# Minibinder design against a Mucilaginibacter DinB family protein

The target is a DinB family protein from Mucilaginibacter.

Target sequence: MKLLPIFLKELQQEAEITRKFLTLIPEDKFDWAPHPKSMKMLRLAKHIADLPAWPWMILEKDGLNFETSTWKEDDVNSVEEILAYHTRSIEKGSNSINNSTEEELEKIWSLQAGGHIISQDPKRDVMRMALNQTVHHRAQLGVYLRLLDIPIPGSYGPSADEM

Starting binder sequence: MKESFIELIEELAQEVGNPELLFFVKMALQKISSSSDDDDEESEETLEVLLKVLRKFYDQNQNNR

Modelled complex:
Amino acid sequence: MKLLPIFLKELQQEAEITRKFLTLIPEDKFDWAPHPKSMKMLRLAKHIADLPAWPWMILEKDGLNFETSTWKEDDVNSVEEILAYHTRSIEKGSNSINNSTEEELEKIWSLQAGGHIISQDPKRDVMRMALNQTVHHRAQLGVYLRLLDIPIPGSYGPSADEM
Amino acid sequence: MKESFIELIEELAQEVGNPELLFFVKMALQKISSSSDDDDEESEETLEVLLKVLRKFYDQNQNNR
């Protein structure tokens, strides 16, 4: 059984649902969170918008090294920019899946810091984790929106706002 | 002490505002915390590298503000 076509279909189907939630974010609540330990709305939205690009980071790299990786802060400050970022992420991740092989999925992806290995996992498992995060954080965003009295769409069947 | 150091790293990661860095820092800390060998030298060296990376990123973003 080939996994990459299944991953691509899931990435694209989940992205369509996710976009419906992202469009609902109130910009005057970007700095709001339901609890001090929870991500603020804008940070959650950026993370969600970035997740579809993770297949690129996983399939085209051998891992991530905290010391040698480039970390930059994206200047995304509106719903329009979040949606554009999400679209670019989908294109990047989809292209990487389309250009990869099933053999690549069996290779190890390593998380390390300064030469110390923190974790090593088959790329297929890291891909699964990345796809799971979309579902997880979209549900989180749905709760944020509901707490702000914003009606939300369903993900896998109608929401209470859709009847 | 290890737990206090972990909390500082998590707080710094959230302050620098990169969600990918935050996620991978948290994943690294979870792996370190779940190790049955909590006091090994590799764990301490890893924590020091994470703090160094976060501080470098924070300093860069302070200069861009």

Every structure and binding outcome here is a prediction from a modeled interface, not a measurement.

Round 1. F23→M with R65→K, compared with the starting binder, is predicted to reduce affinity. On the binder's second helix, F23 packs against target W54, M129 and Q133, whereas methionine keeps only W54. The tail residue R65 only grazes target E73, so the lost ring is the likelier cause, though the edits are not separated. Both are dropped.

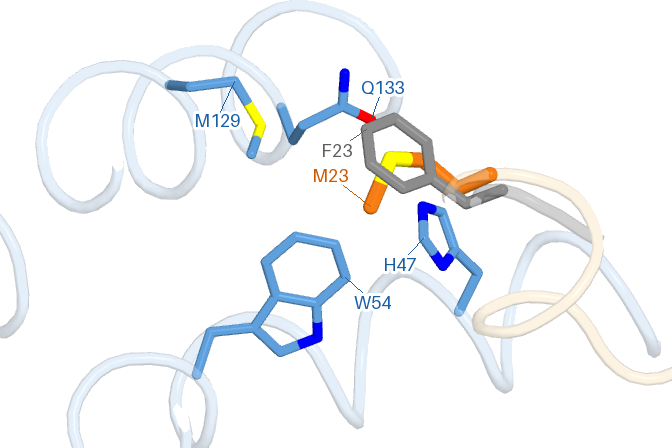
F23→M beside target H47, W54, M129 and Q133, with the old side chain in gray, the new one in orange and target residues in blue. Here and below, any dashes link polar atoms that lie close in one sampled model; the text goes by what most predictions agree on, which may be fewer bonds.

Round 2. Predicted binding after E42→T is on par with that of the best design so far. Both side chains, on the binder's third helix, rest against target H116, so this contact seems not to need a negative charge. E42 stays.

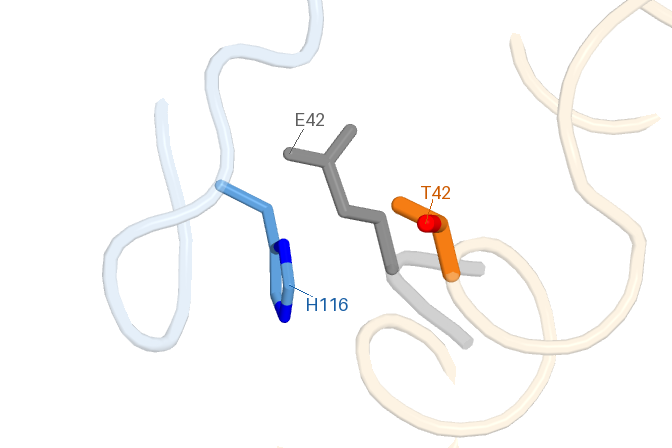
E42→T next to target H116.

Round 3. P19→R with F23→L is expected to weaken binding sharply, and neither is kept. Binder P19 normally sits against target H47, but the variant has no reliable placement, so its contacts are unknown. A long cation near target K46 and the loss of the ring at binder position 23 are both plausible causes.

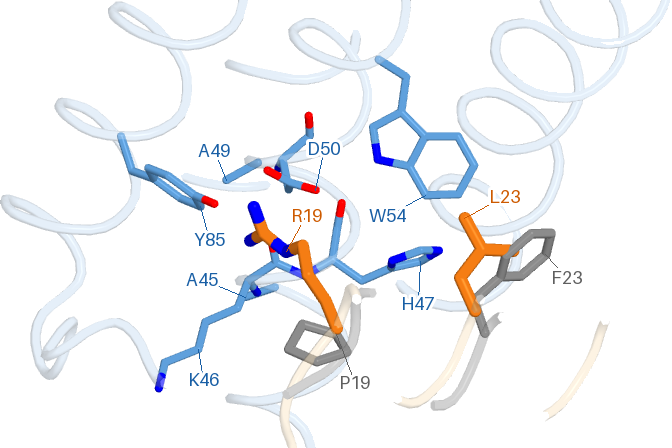
P19→R and F23→L laid onto the earlier design's pose, near target K46, H47, D50 and W54.

Round 4. The binder bearing P19→G is predicted to perform like the best design so far. Glycine only brushes target H47, and binder Q14 loses its backbone hydrogen bond to target R43, while binder E20 gains contact with target W71. The proline ring appears dispensable, but the edit is not adopted.

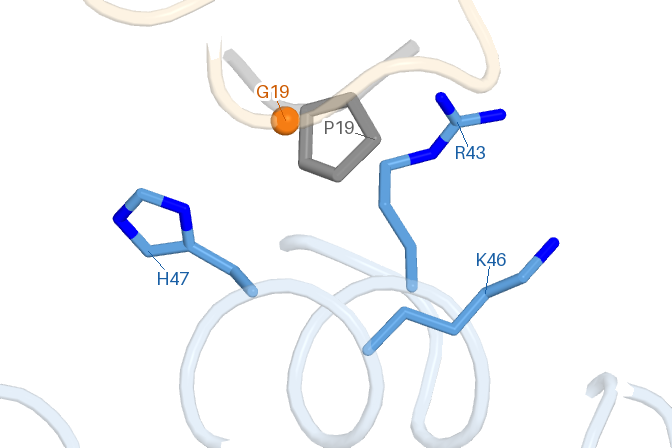
P19→G with target R43, K46 and H47.

Round 5. The edit is R65→N, and the predicted outcome is essentially no change. The binder's last residue gives up its faint contact with target E73, and R65 is retained. This tolerance supports the inference that F23→M causes the decline in round 1.

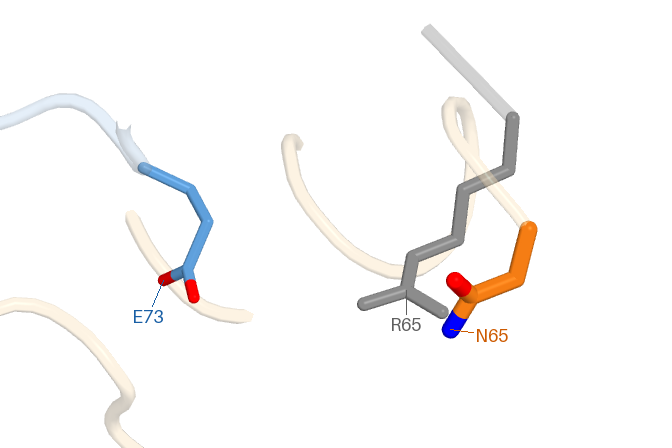
R65→N and target E73.

Round 6. E20→Y with A28→W, compared with the best design so far, is predicted to reduce affinity greatly. Binder E20 lies by target D50, and A28 fits against target F66 and I118. The variant cannot be placed with confidence. Tryptophan may overfill the space that alanine occupies, but tyrosine could also be responsible. Both edits are discarded.

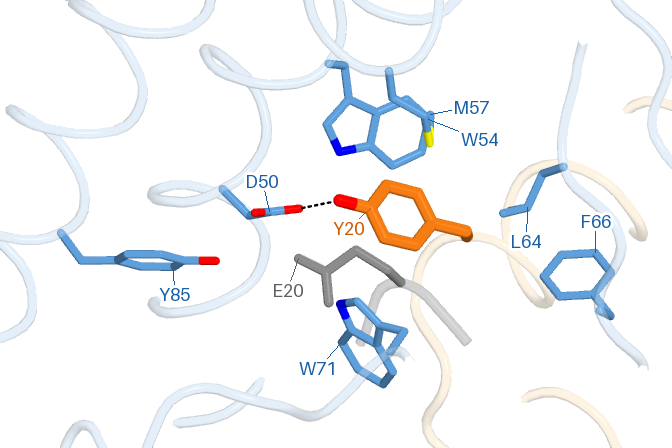
E20→Y among target D50, W54, M57, F66 and W71.

Round 7. Modeled binding after E42→R is level with that of the best design so far. Arginine keeps the contact with target H116 and adds a hydrogen bond to the backbone of target I117, to no evident benefit. With acidic, neutral and basic residues all tolerated, this position seems to contribute little. E42 remains.

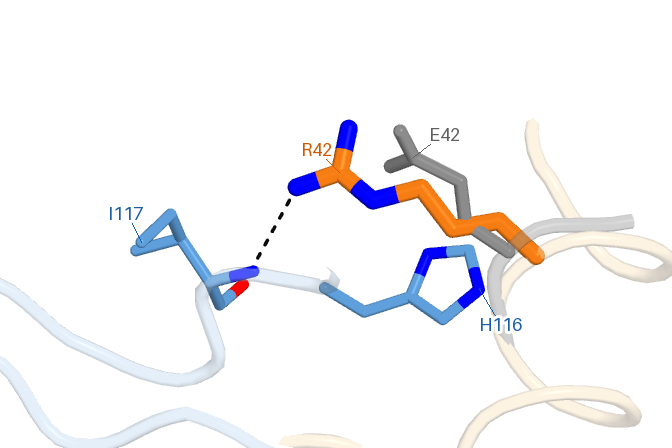
E42→R alongside target H116 and I117.

Round 8. L50→V with F57→R is expected to weaken binding severely, and the pair is set aside. In the binder's third helix, L50 touches target F66, and F57 lies along target W71, K72 and E73. No dependable pose emerges for the variant. Valine is shorter and less suited to a helix than leucine, which could loosen the packing, but arginine's share is unknown.

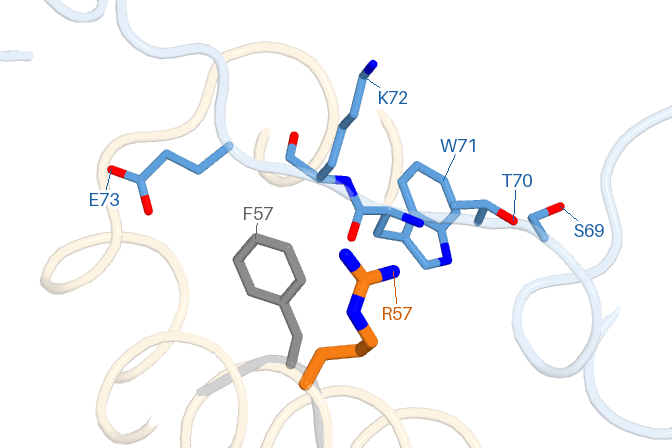
F57→R laid onto the earlier design's pose, beside target S69, T70, W71, K72 and E73.

Round 9. The binder bearing A28→L and L50→F is predicted to fall far below the best design so far. Both original residues meet target F66, and enlarging them together may crowd it, although the pose is too uncertain to show this. Every pair that alters either position has fared badly, without isolating a cause. A28 and L50 stay.

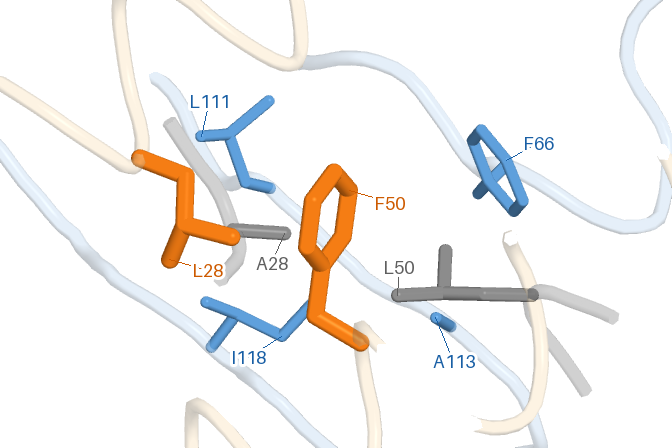
A28→L and L50→F around target F66, L111, A113 and I118.

Round 10. The edits are K56→R and F57→K, and the predicted outcome is an improvement. Binder K56 has no stable target contact, whereas arginine hydrogen-bonds to the backbone of target E67. Lysine at 57 trades the ring's packing on target W71, K72 and E73 for a hydrogen bond to the W71 backbone. Long hydrogen-bond donors plausibly suit this acidic target loop. Both edits enter the best design so far.

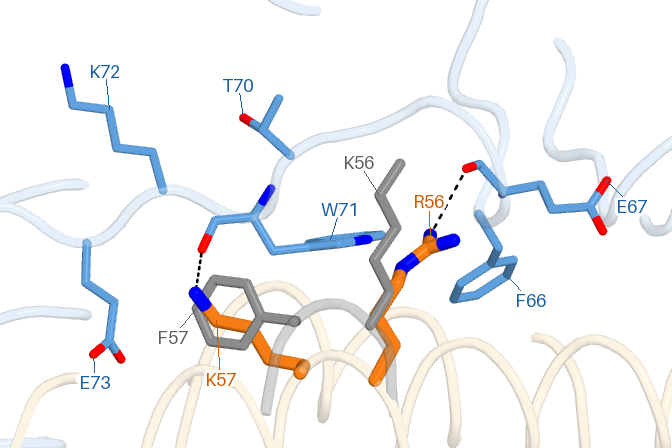
K56→R and F57→K along target E67, T70, W71, K72 and E73.

Round 11. N18→L with M27→I, compared with the best design so far, is predicted to preserve affinity. In the loop before the binder's second helix, leucine gives up asparagine's hydrogen bond to the target W71 backbone but packs on W71 and E73, perhaps an even trade. Isoleucine meets target L111 as methionine does. Neither edit is carried forward.

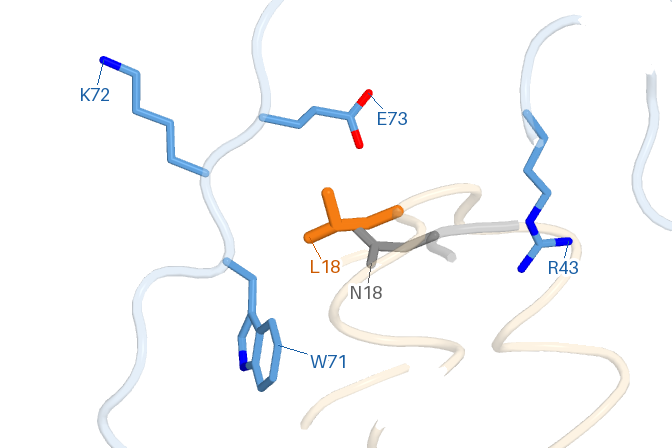
N18→L near target R43, W71, K72 and E73.

Round 12. Predicted binding after R56→S matches that of the best design so far, although serine loses the hydrogen bond to the target E67 backbone. That bond therefore seems to add little, which points to F57→K as the more useful edit of round 10. R56 is retained.

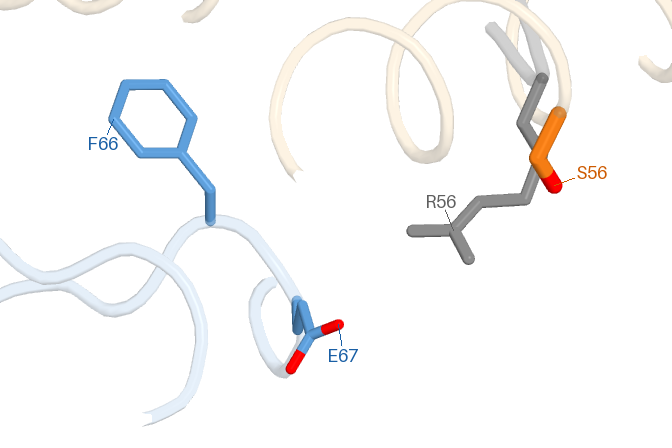
R56→S with target F66 and E67.

Round 13. E20→R is expected to improve binding. Near the start of the binder's second helix, glutamate places a negative charge close to target D50. Arginine forms a salt bridge with D50 instead and still packs on target W54 and W71. Turning repulsion into attraction is the likely reason for the gain, perhaps helped by new hydrogen bonds from binder Q14 to target R43. The edit joins the best design so far.

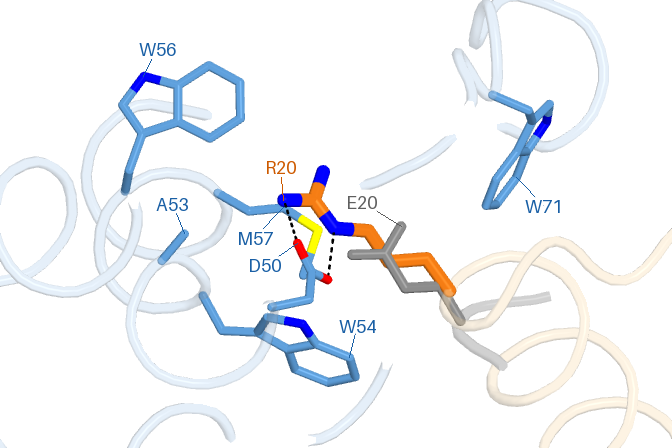
E20→R among target D50, W54, M57 and W71.

Round 14. The binder bearing L21→M and V49→A is predicted to outperform the best design so far. Binder L21 touches target F66 and W71, and the longer, more flexible methionine also reaches target L64 and S69. At binder position 49, alanine keeps target A113, loses E67 and picks up H116. Fuller packing against the target loop may explain the gain, but neither edit is tested alone. Both are carried forward.

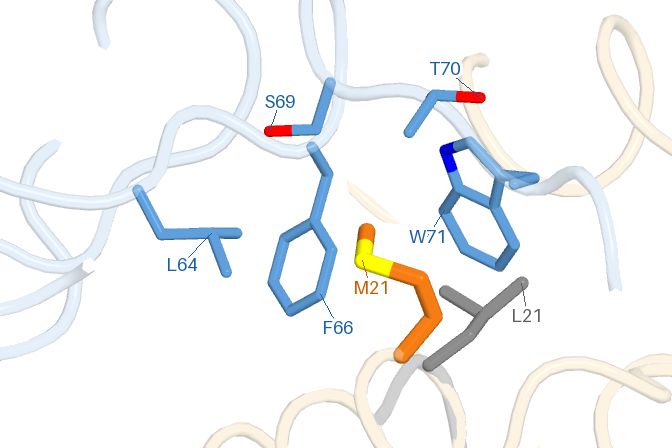
L21→M against target L64, F66, S69, T70 and W71.

Round 15. The edits are E45→A and V53→I, and the predicted outcome is better binding. Binder position 45 only skims target H116 before and after. Isoleucine keeps valine's contacts with target F66 and E67 and extends to A113. Its extra carbon may fill a small gap, although alanine could also help by stabilizing the binder's third helix. Both become part of the best design so far.

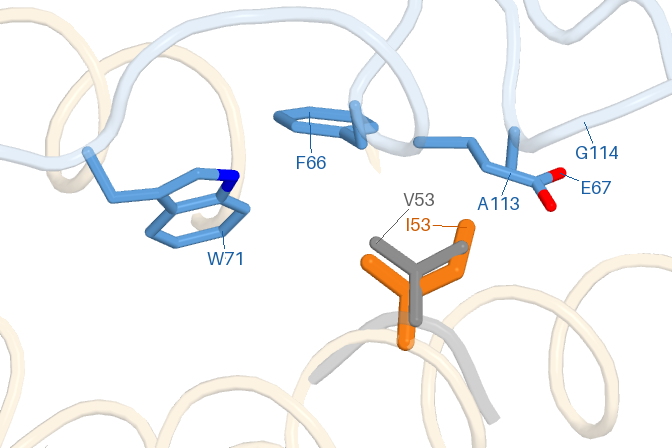
V53→I beside target F66, E67, A113 and G114.

Round 16. N18→L, compared with the best design so far, is predicted to reduce affinity. Binder N18 now packs on target W71 and K72 and hydrogen-bonds to the K72 backbone. Leucine cannot make that bond and only grazes its target neighbors. In round 11 it packs against the loop and is tolerated alongside M27→I, so its cost seems to depend on the surrounding residues. N18 stays.

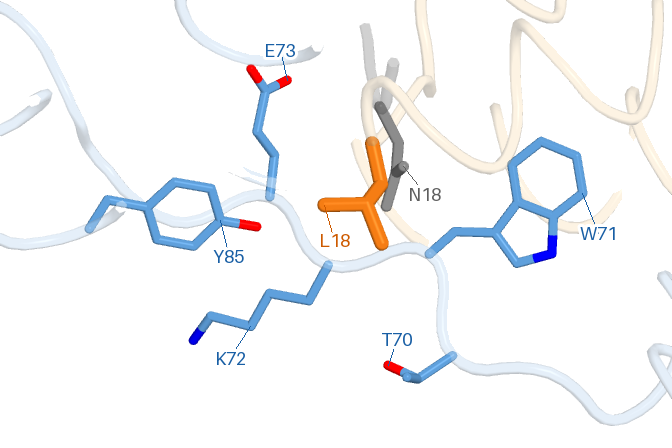
N18→L near target T70, W71, K72 and E73.

The best design overall comes from round 15 and carries E20→R, L21→M, E45→A, V49→A, V53→I, K56→R and F57→K. It has a confidently modeled interface and is predicted to bind far better than the starting binder.

Final binder sequence: MKESFIELIEELAQEVGNPRMLFFVKMALQKISSSSDDDDEESEATLEALLKILRRKYDQNQNNR

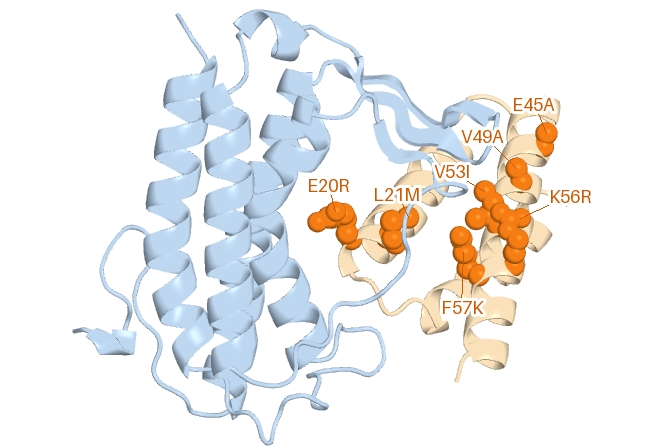
The whole final complex, with the target in pale blue, the binder in pale orange and side chains that differ from the start as orange spheres.

The predictions favor a binder that covers the target's hydrophobic surface with two helices. Binder F23 lies on target H47, W54, M129 and Q133, and an aromatic ring appears preferable there. Binder F24, never edited, spans target W54, M57, L64, F66, W109 and L111. Target F66 is further enclosed by binder M21, V25, A28, L50 and I53. Modest extensions at 21 and 53 accompany predicted gains, while a small residue at 28 and leucine at 50 look safest.

Around this core, the predictions favor arginine at binder position 20 to pair with target D50, the clearest single gain. They also favor lysine at 57 beside target W71 and, in the final setting, asparagine at 18 to bond with the target loop's backbone. Binder positions 42, 56 and 65 tolerate the single substitutions tried, even though R56 ends up in a salt bridge with target E67. The features to avoid, on this modeled evidence, are an acidic residue facing target D50, loss of the ring at binder position 23, and large added bulk at 28 and 50.